# Refining an antibody Fv against a Frankia heme-binding protein

The target is a heme-binding protein from Frankia: MTVSLEDARRIIAAGERYAIHLGQPVNLAVVDHAGILVAHVRMDNARLGTVDISVDRACAARASALPSRLVNHTGGELGGGEPGDDGWFRPSSAAGSGLTGAVPLWRNGLIVGAVGVSGGPTPHDEAIARAAAAAY

The starting Fv is: VH: EVQLEESGPELVKPGASVKISCKASGYTSTADLSNWLRQKPGQGLEWIGWVIQDLTGYNEKFKDKATLTADTSSSIVYMHLSSLTSDDNAVYFCTRIPPTDDNVYWGEGTLLTVSS VL: DILMTQTPLSLPVSLGDQASISCRSSQSSLYSNGNYAFEWYLQKPGQSPTLLIYKASNRASGVPDRFSGSGSGTDFTLKISRVEAEDLGVYYCFQKGPSQNTFGAGTKLEVK

Predicted starting complex, target first:
Amino acid sequence: MTVSLEDARRIIAAGERYAIHLGQPVNLAVVDHAGILVAHVRMDNARLGTVDISVDRACAARASALPSRLVNHTGGELGGGEPGDDGWFRPSSAAGSGLTGAVPLWRNGLIVGAVGVSGGPTPHDEAIARAAAAAY
Amino acid sequence: EVQLEESGPELVKPGASVKISCKASGYTSTADLSNWLRQKPGQGLEWIGWVIQDLTGYNEKFKDKATLTADTSSSIVYMHLSSLTSDDNAVYFCTRIPPTDDNVYWGEGTLLTVSS
Amino acid sequence: DILMTQTPLSLPVSLGDQASISCRSSQSSLYSNGNYAFEWYLQKPGQSPTLLIYKASNRASGVPDRFSGSGSGTDFTLKISRVEAEDLGVYYCFQKGPSQNTFGAGTKLEVK
């Protein structure tokens, strides 16, 4: 079971709408359950270098939704960690305390993909990703 | 039909704090983008900040004055204003944008009067 | 800081006339492309503002087709092809951005 292209287009359209309401141009990427890109949109005037970041964030969010033994391999974005973690630059564990700019997509309790957003401050990217995922 | 109900008028003393609420009805969503704005008597509109769930963004002018929170289970958004002075006399509006809608819904406004 | 200059500040008209309101942003910004985070609002006397135009040129639901928005870059225009009594009030432009959202000062549309 995986996110379809039709679903990915709906998710991205919702994210674009929300990005305009926040005044933040971004890149949005939807990956499937295997972490393979389904669709990507670059909004006009989105910051250079954020195309790949949106895809990487989607892949990381999908990977973070896997069993916990696999989740800790997918770092690489700067962010906060839990007390006792190796450093500031690793994502938090699955407690949901870190903002990533990406949201996994679920259907019937199974991971079907993820949406990743990049282009602005992390709170904007996260808000847009949540709005996009809500349209699934 | 979407409706936004703001809490009623507030009359407070200088130095006090107030919490204004904005409840949405007529739809269900946990991902609305909510904004707060103010309009001083005889003046134009100023943007204060936005809130969605646990995320916020503020106009730098208001970051030490306003705190925005959301209770998604009840569809209520709050704005806490602190250290009030007569400069804060205004009508305060909430707006809400559901993730699936291009429209912007407005509350009726909350009159805040700070007097000694 | 982004400054929004709205002109004119007062626009007296006869009913049935065309009206034109301009808004200029001080910043040639991220909004100068095809999907603008730019809106027009109408505030009628004693009421909350309501959305007229979003994305610079799209009419909001229920807005009559006599209202139109145009422009790009830093310069935007709202036109009313035939002013009706229900159109009287104060018009605000509003630009949204990554670090700042800004209203224009307003244009009062009134019968002369």

The site centres on two target helices, one bearing Arg17, Tyr18, Ile20, His21 and Leu22, the other Pro123, Ala127 and Arg130, with loops around Gly23 and Asn45 alongside. Antibody residues are labelled heavy or light and numbered sequentially along each chain; unlabelled residues are the target's. All structures and binding effects here are computed predictions, with no laboratory measurement behind them.

Each mutant is built from and compared with the working design, the best one so far.

## Heavy p.Asp102Glu / light p.Lys55Leu

Heavy Asp102 forms a salt bridge with Arg17, and light Lys55 rests against Ile20. With both replaced, predicted affinity falls. The leucine still meets Ile20, but the glutamate only grazes Arg17, and light Ala37 loses Ile20. The longer acid may overshoot its partner.

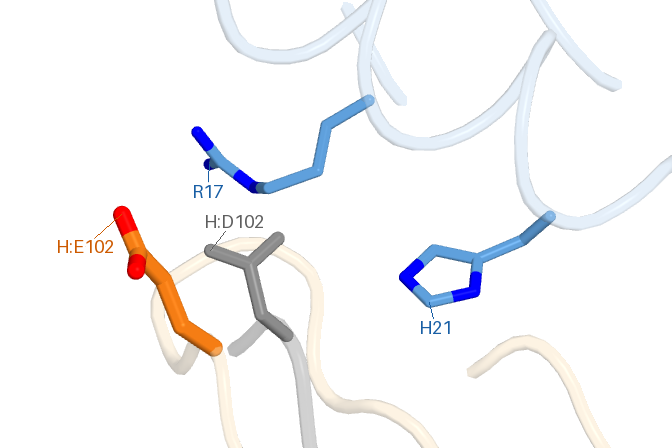
Heavy p.Asp102Glu beside Arg17 and His21, with the old side chain gray, the new one orange and target residues blue. The close-ups each come from a single predicted structure, whose polar contacts are dashed; the text goes by what most predictions agree on, which may be fewer bonds.

## Heavy p.Leu55Ile / heavy p.Thr100Ser

Heavy Leu55 lies against Leu99, Glu126, Ala127 and Arg130, while heavy Thr100 brushes Arg17. The pair is predicted to be neutral and is not kept. Isoleucine trades Leu99 for Pro123, and serine stays peripheral. New packing around Ala127 may offset light Tyr31 losing Gly23.

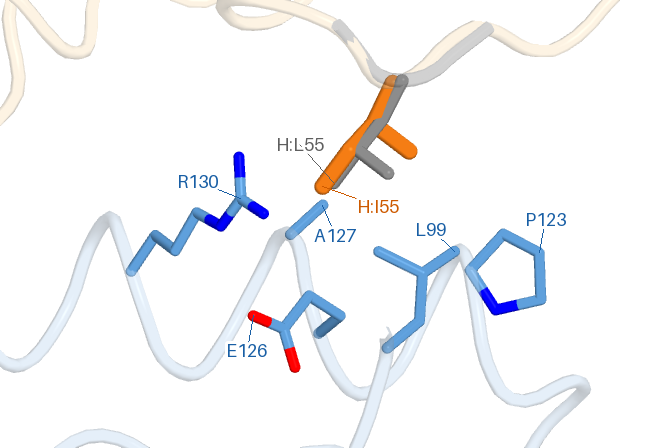
Heavy p.Leu55Ile among Leu99, Pro123, Glu126, Ala127 and Arg130.

## Heavy p.Asp101Glu / light p.Leu30Val

Heavy Asp101 skims Arg17 and His21, and the light Leu30 backbone hydrogen-bonds to Asn45. This mutant is predicted to be deleterious. The glutamate gains a backbone bond to Arg17, but the valine disengages and neighbouring light Tyr31 loses Gly23. Valine branches close to the backbone and may distort CDR-L1.

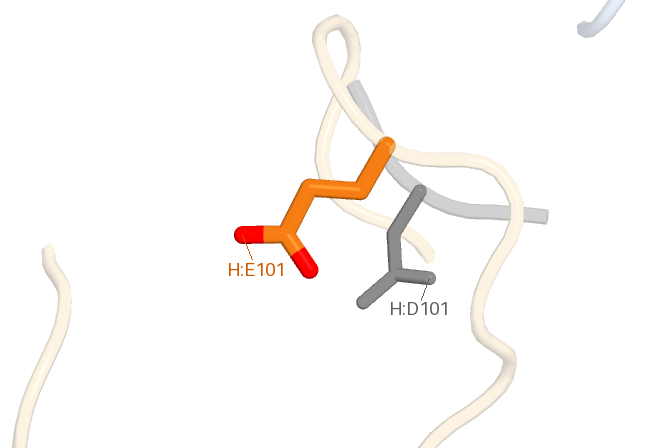
Heavy p.Asp101Glu, with no target residue near enough to draw.

## Heavy p.Pro99Gln / light p.Ala37Val

Heavy Pro99 makes a backbone hydrogen bond to Arg17, and light Ala37 touches Ile20. Predicted affinity falls sharply, and no reliable binding pose emerges. Losing proline's rigidity could loosen CDR-H3, or valine could crowd Ile20.

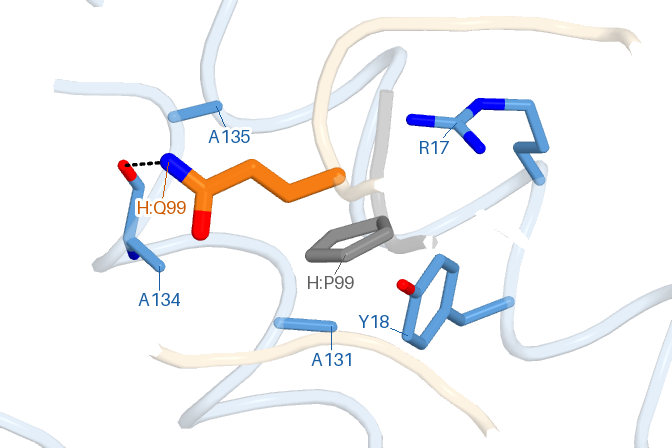
Heavy p.Pro99Gln near Arg17, Tyr18, Ala131, Ala134 and Ala135.

## Heavy p.Pro99Arg / light p.Lys96Arg

Arginines replace heavy Pro99, bonded to Arg17, and light Lys96, which lies along His21 and hydrogen-bonds to it. The combination is predicted to be strongly deleterious, leaving the Fv's placement uncertain. Both mutants lacking this proline fare badly, suggesting that it shapes the loop, though neither isolates it.

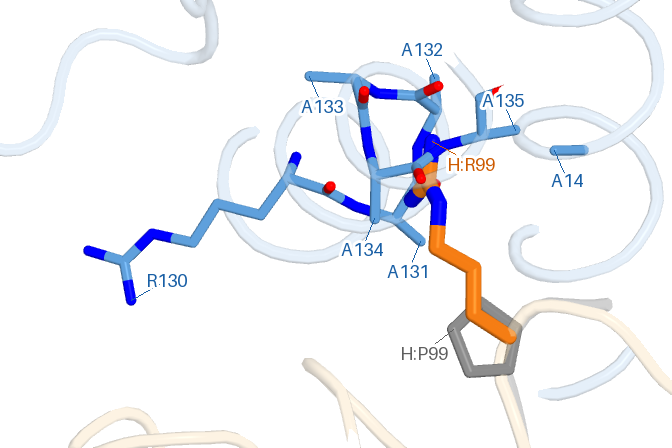
Heavy p.Pro99Arg laid onto the earlier design's pose, near Ala14 and Arg130 through Ala135.

## Heavy p.Asp32Leu / heavy p.Asp54Leu

Heavy Asp32 bonds to Tyr18 through its backbone, while heavy Asp54 forms a salt bridge with Arg130. With leucine at both positions, predicted affinity falls steeply and the modelled complex is unreliable. Leaving Arg130 without its countercharge is a plausible cause.

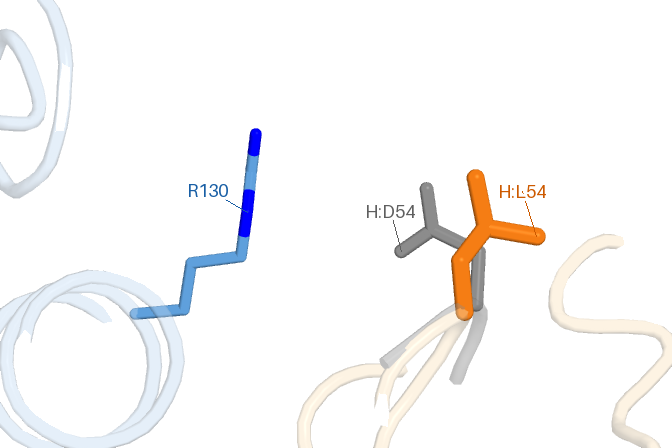
Heavy p.Asp54Leu beside Arg130.

## Light p.Leu30Pro / light p.Tyr31Phe

The light Leu30 backbone bonds to Asn45, and light Tyr31 touches Gly23 and hydrogen-bonds to its backbone. Predicted affinity rises greatly, and this becomes the working design.

Proline keeps the Asn45 bond and adds contact with Pro25. Phenylalanine nestles among Ala19, Ile20, Gly23, Gln24, Pro25 and Met43, while light Ser32 gains a hydrogen bond to Asp44 and light Pro98 a backbone bond to His124. Without a hydroxyl to satisfy, the ring probably enters this largely nonpolar hollow more easily, and proline may steady the loop.

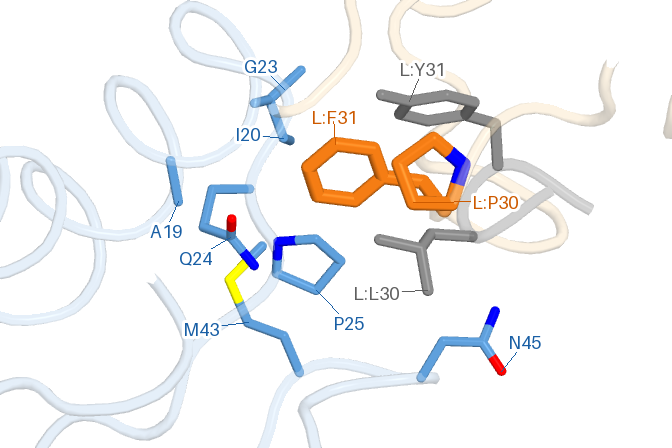
Light p.Leu30Pro / light p.Tyr31Phe with Ala19, Ile20, Gly23, Gln24, Pro25, Met43 and Asn45.

## Light p.Ala37Met / light p.Pro98Thr

Light Ala37 meets Ile20, and light Pro98 has its backbone bond to His124. These replacements are predicted to be deleterious. Methionine finds no lasting contact, threonine only skims the target, and light Phe31 loses Ala19. Light Tyr36 takes over from light Asn35 at Ile20, suggesting that the extra bulk shifts CDR-L1.

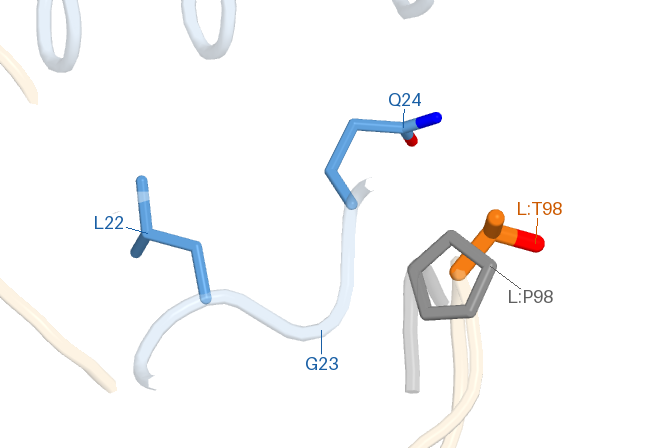
Light p.Pro98Thr near Leu22, Gly23 and Gln24.

## Heavy p.Asp101Glu / light p.Asn101Lys

Heavy Asp101 now has a backbone bond to Arg17, whereas light Asn101 has no consistent target partner. Predicted affinity rises, and both replacements are carried forward.

The glutamate keeps the same bond. Lysine lies against Leu22 and hydrogen-bonds to its backbone, while light Pro98 exchanges its His124 bond for contact with Gly23. Lysine's reach is the likelier explanation, since its amine suits the exposed carbonyls at a helix end.

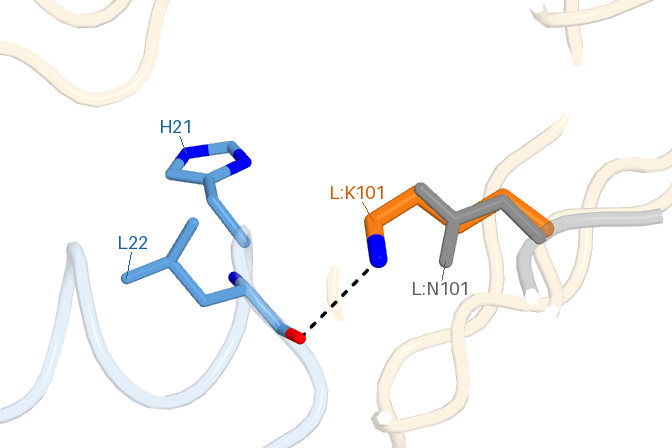
Light p.Asn101Lys beside His21 and Leu22.

## Heavy p.Ile52Leu / heavy p.Asp54Glu

Heavy Ile52 sits against Tyr18 and Ala127, and heavy Asp54 pairs with Arg130. The mutant is predicted to be beneficial and becomes the working design.

Leucine keeps both contacts and adds Arg130, while glutamate preserves the salt bridge. Heavy Trp50 picks up Pro123 and heavy Ile97 picks up Tyr18, although heavy Leu33 loses His21. The same chemistry in slightly different shapes seems to seat CDR-H2 better.

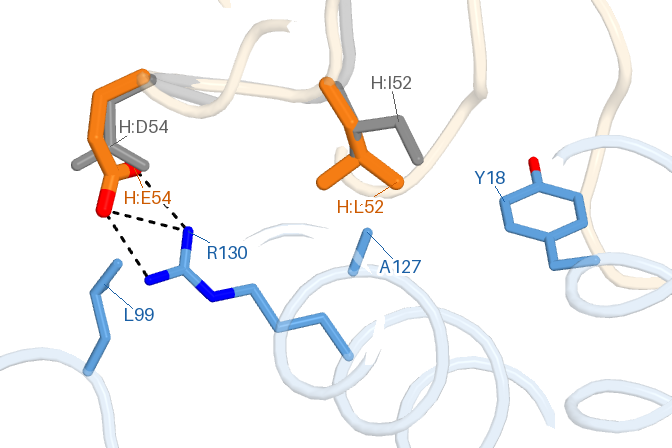
Heavy p.Ile52Leu / heavy p.Asp54Glu with Tyr18, Leu99, Ala127 and Arg130.

## Light p.Phe31Tyr / light p.Lys101Asn

Light Phe31 fills the hollow by Pro25 and Met43, and light Lys101 holds Leu22. On restoring the starting residues, predicted affinity falls. Asparagine loses Leu22, tyrosine merely brushes Pro25, Asp44 and Asn45, and light Ser32 loses its bond. Light Pro30 is still present, so it apparently cannot seat a ring that carries a hydroxyl.

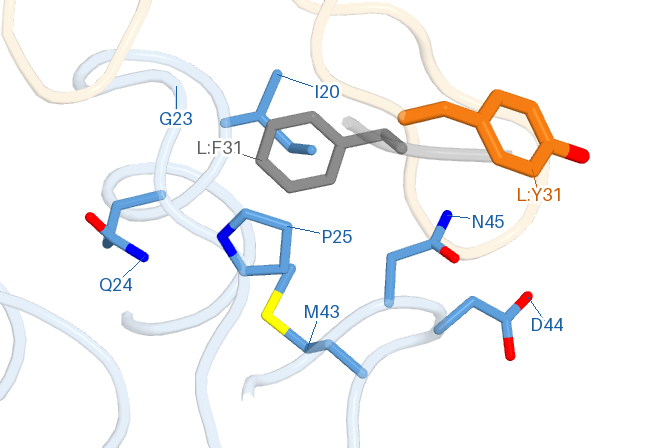
Light p.Phe31Tyr near Ile20, Pro25, Met43, Asp44 and Asn45.

## Heavy p.Asp32Leu / light p.Asn33His

Heavy Asp32 now only grazes Tyr18, and light Asn33 hydrogen-bonds to Asp44. Predicted affinity is essentially unchanged, so the working design stays. Leucine remains marginal and histidine drops the Asp44 bond, which appears dispensable. This points to heavy p.Asp54Leu as the problem in the earlier double-leucine mutant, although the background differs.

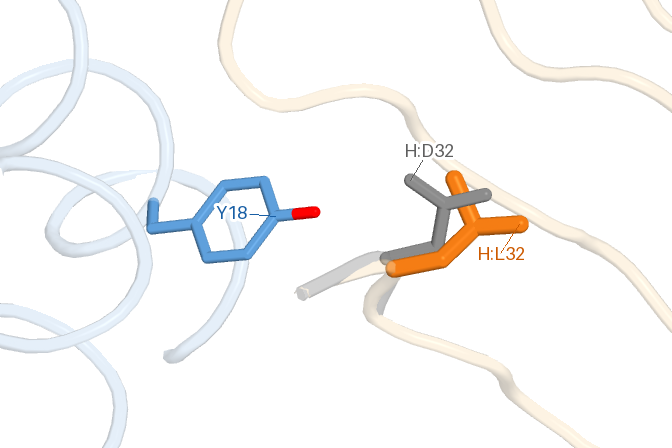
Heavy p.Asp32Leu beside Tyr18.

## Heavy p.Glu54Trp / light p.Phe31Met

Heavy Glu54 pairs with Arg130, and light Phe31 occupies the hollow by Met43. Replacing them is predicted to be severely deleterious, with no trustworthy pose to inspect. Tryptophan cannot form the salt bridge and methionine lacks a flat, rigid ring, so either could be responsible.

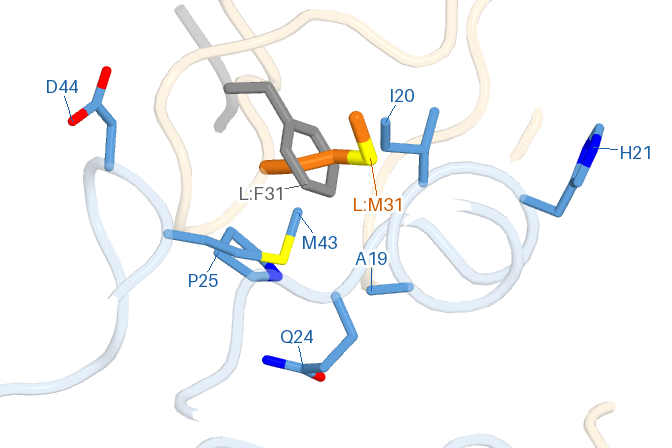
Light p.Phe31Met laid onto the earlier design's pose, near Ala19, Ile20, Pro25 and Met43.

## Heavy p.Thr100Tyr / light p.Ser32His

Heavy Thr100 now touches Ala135, and light Ser32 hydrogen-bonds to Asp44. Here predicted affinity falls. Histidine bonds to Glu16 and meets Met43, but tyrosine leaves Ala135, light Phe31 loses Ala19 and light Asn35 loses Ile20. The larger side chains may disturb the existing fit more than their new contacts repay.

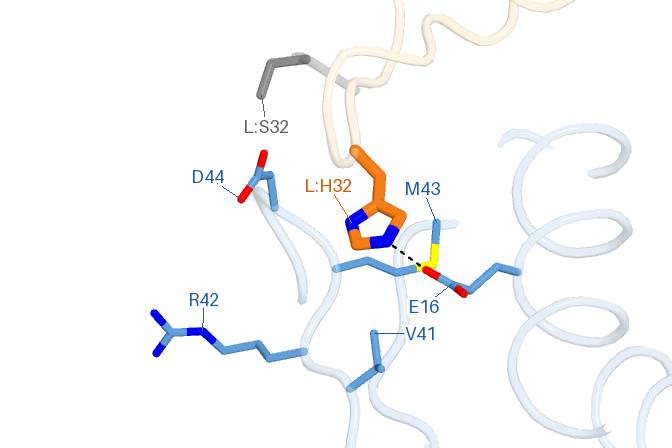
Light p.Ser32His near Glu16, Met43 and Asp44, with the old binder laid onto the new pose.

## Heavy p.Ala31His / heavy p.Thr100Ile

Heavy Ala31 makes a backbone bond to Tyr18, and heavy Thr100 rests on Ala135. The pair is predicted to be deleterious. Histidine keeps the bond and adds Arg130 and Ala134, but isoleucine leaves Ala135 and heavy Ile97 loses its packing against Tyr18. Heavy position 100 may prefer a small polar residue, though these mixed changes do not settle the cause.

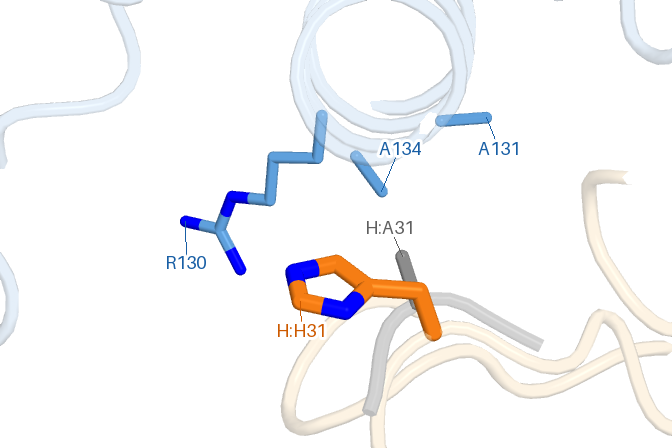
Heavy p.Ala31His near Arg130, Ala131 and Ala134.

## Heavy p.Leu52Phe / light p.Gly97Asp

Heavy Leu52 contacts Tyr18, Ala127 and Arg130, while light Gly97 skims Leu22 and Gly23. Predicted affinity falls a long way. Phenylalanine adds Ala131 and light Tyr36 gains contacts, but aspartate finds no target partner, and heavy Ile97, heavy Thr100 and light Pro30 all lose packing. The ring may wedge the interface apart, or CDR-L3 may need glycine's compactness.

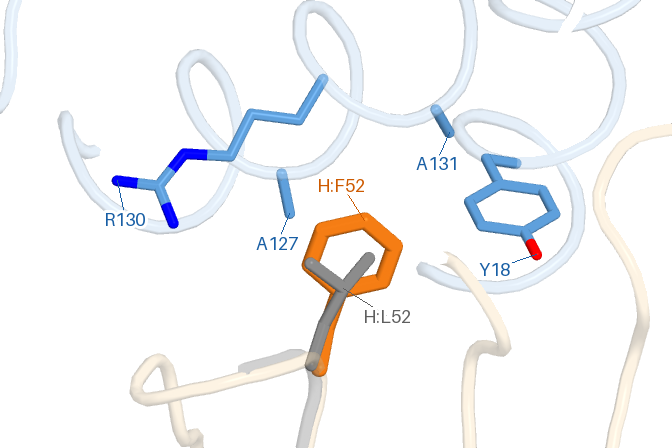
Heavy p.Leu52Phe among Tyr18, Ala127, Arg130 and Ala131.

## Heavy p.Glu101Asp / light p.Glu39Asn

Heavy Glu101 bonds to Arg17 through its backbone, and light Glu39 hardly reaches His21. This mutant is predicted to be strongly deleterious and yields no dependable pose. Earlier designs accommodate heavy Asp101, so suspicion falls on the light replacement. Direct contacts do not explain the loss; perhaps light Glu39 positions neighbouring antibody side chains.

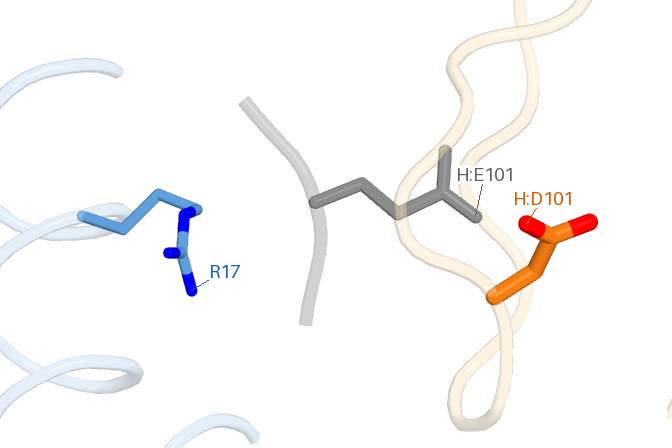
Heavy p.Glu101Asp laid onto the earlier design's pose, beside Arg17.

## The resulting design

The best design overall carries heavy p.Ile52Leu/p.Asp54Glu/p.Asp101Glu and light p.Leu30Pro/p.Tyr31Phe/p.Asn101Lys. Its predicted affinity is far above that of the start, and its interface is modelled with confidence.

Its sequence is: VH: EVQLEESGPELVKPGASVKISCKASGYTSTADLSNWLRQKPGQGLEWIGWVLQELTGYNEKFKDKATLTADTSSSIVYMHLSSLTSDDNAVYFCTRIPPTEDNVYWGEGTLLTVSS VL: DILMTQTPLSLPVSLGDQASISCRSSQSSPFSNGNYAFEWYLQKPGQSPTLLIYKASNRASGVPDRFSGSGSGTDFTLKISRVEAEDLGVYYCFQKGPSQKTFGAGTKLEVK

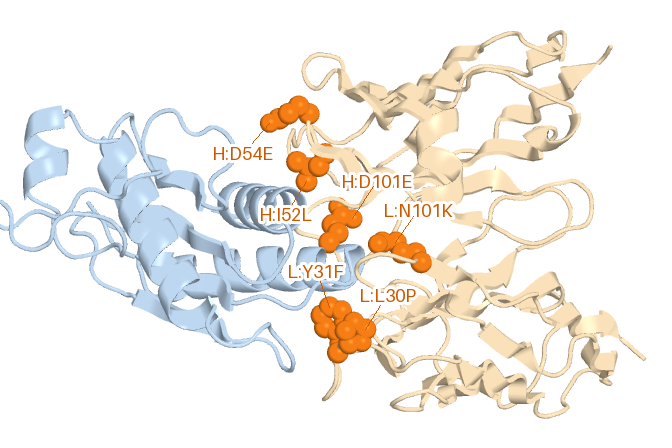
The whole final complex, with the target pale blue, the binder pale orange and side chains that differ from the start as orange spheres.

## What this target wants

On the light chain, the predictions favor a nonpolar aromatic ring at position 31, next to proline at 30, filling the hollow between Ile20, Pro25 and Met43. They also favor a small hydrogen-bonding residue at light 32 facing Asp44, and lysines at light 96 and 101 reaching His21 and Leu22.

On the heavy chain, they favor acids opposite the target's arginines: glutamate at 54 for Arg130 and aspartate at 102 for Arg17. Heavy Trp50, Leu52 and Leu55 provide a hydrophobic face for the helix around Ala127, while heavy Ala31, Leu33, Ile97 and Pro99 surround Tyr18.

The predictions argue against a hydroxyl on the light 31 ring, a hydrophobic residue at heavy 54, and added bulk at heavy 52 and 100 or light 32 and 37. Heavy Pro99, light Gly97 and light Glu39 look best left alone. Because every replacement comes paired with another, these preferences remain inferences, but the favored mutants consistently add contacts while preserving most of the existing fit.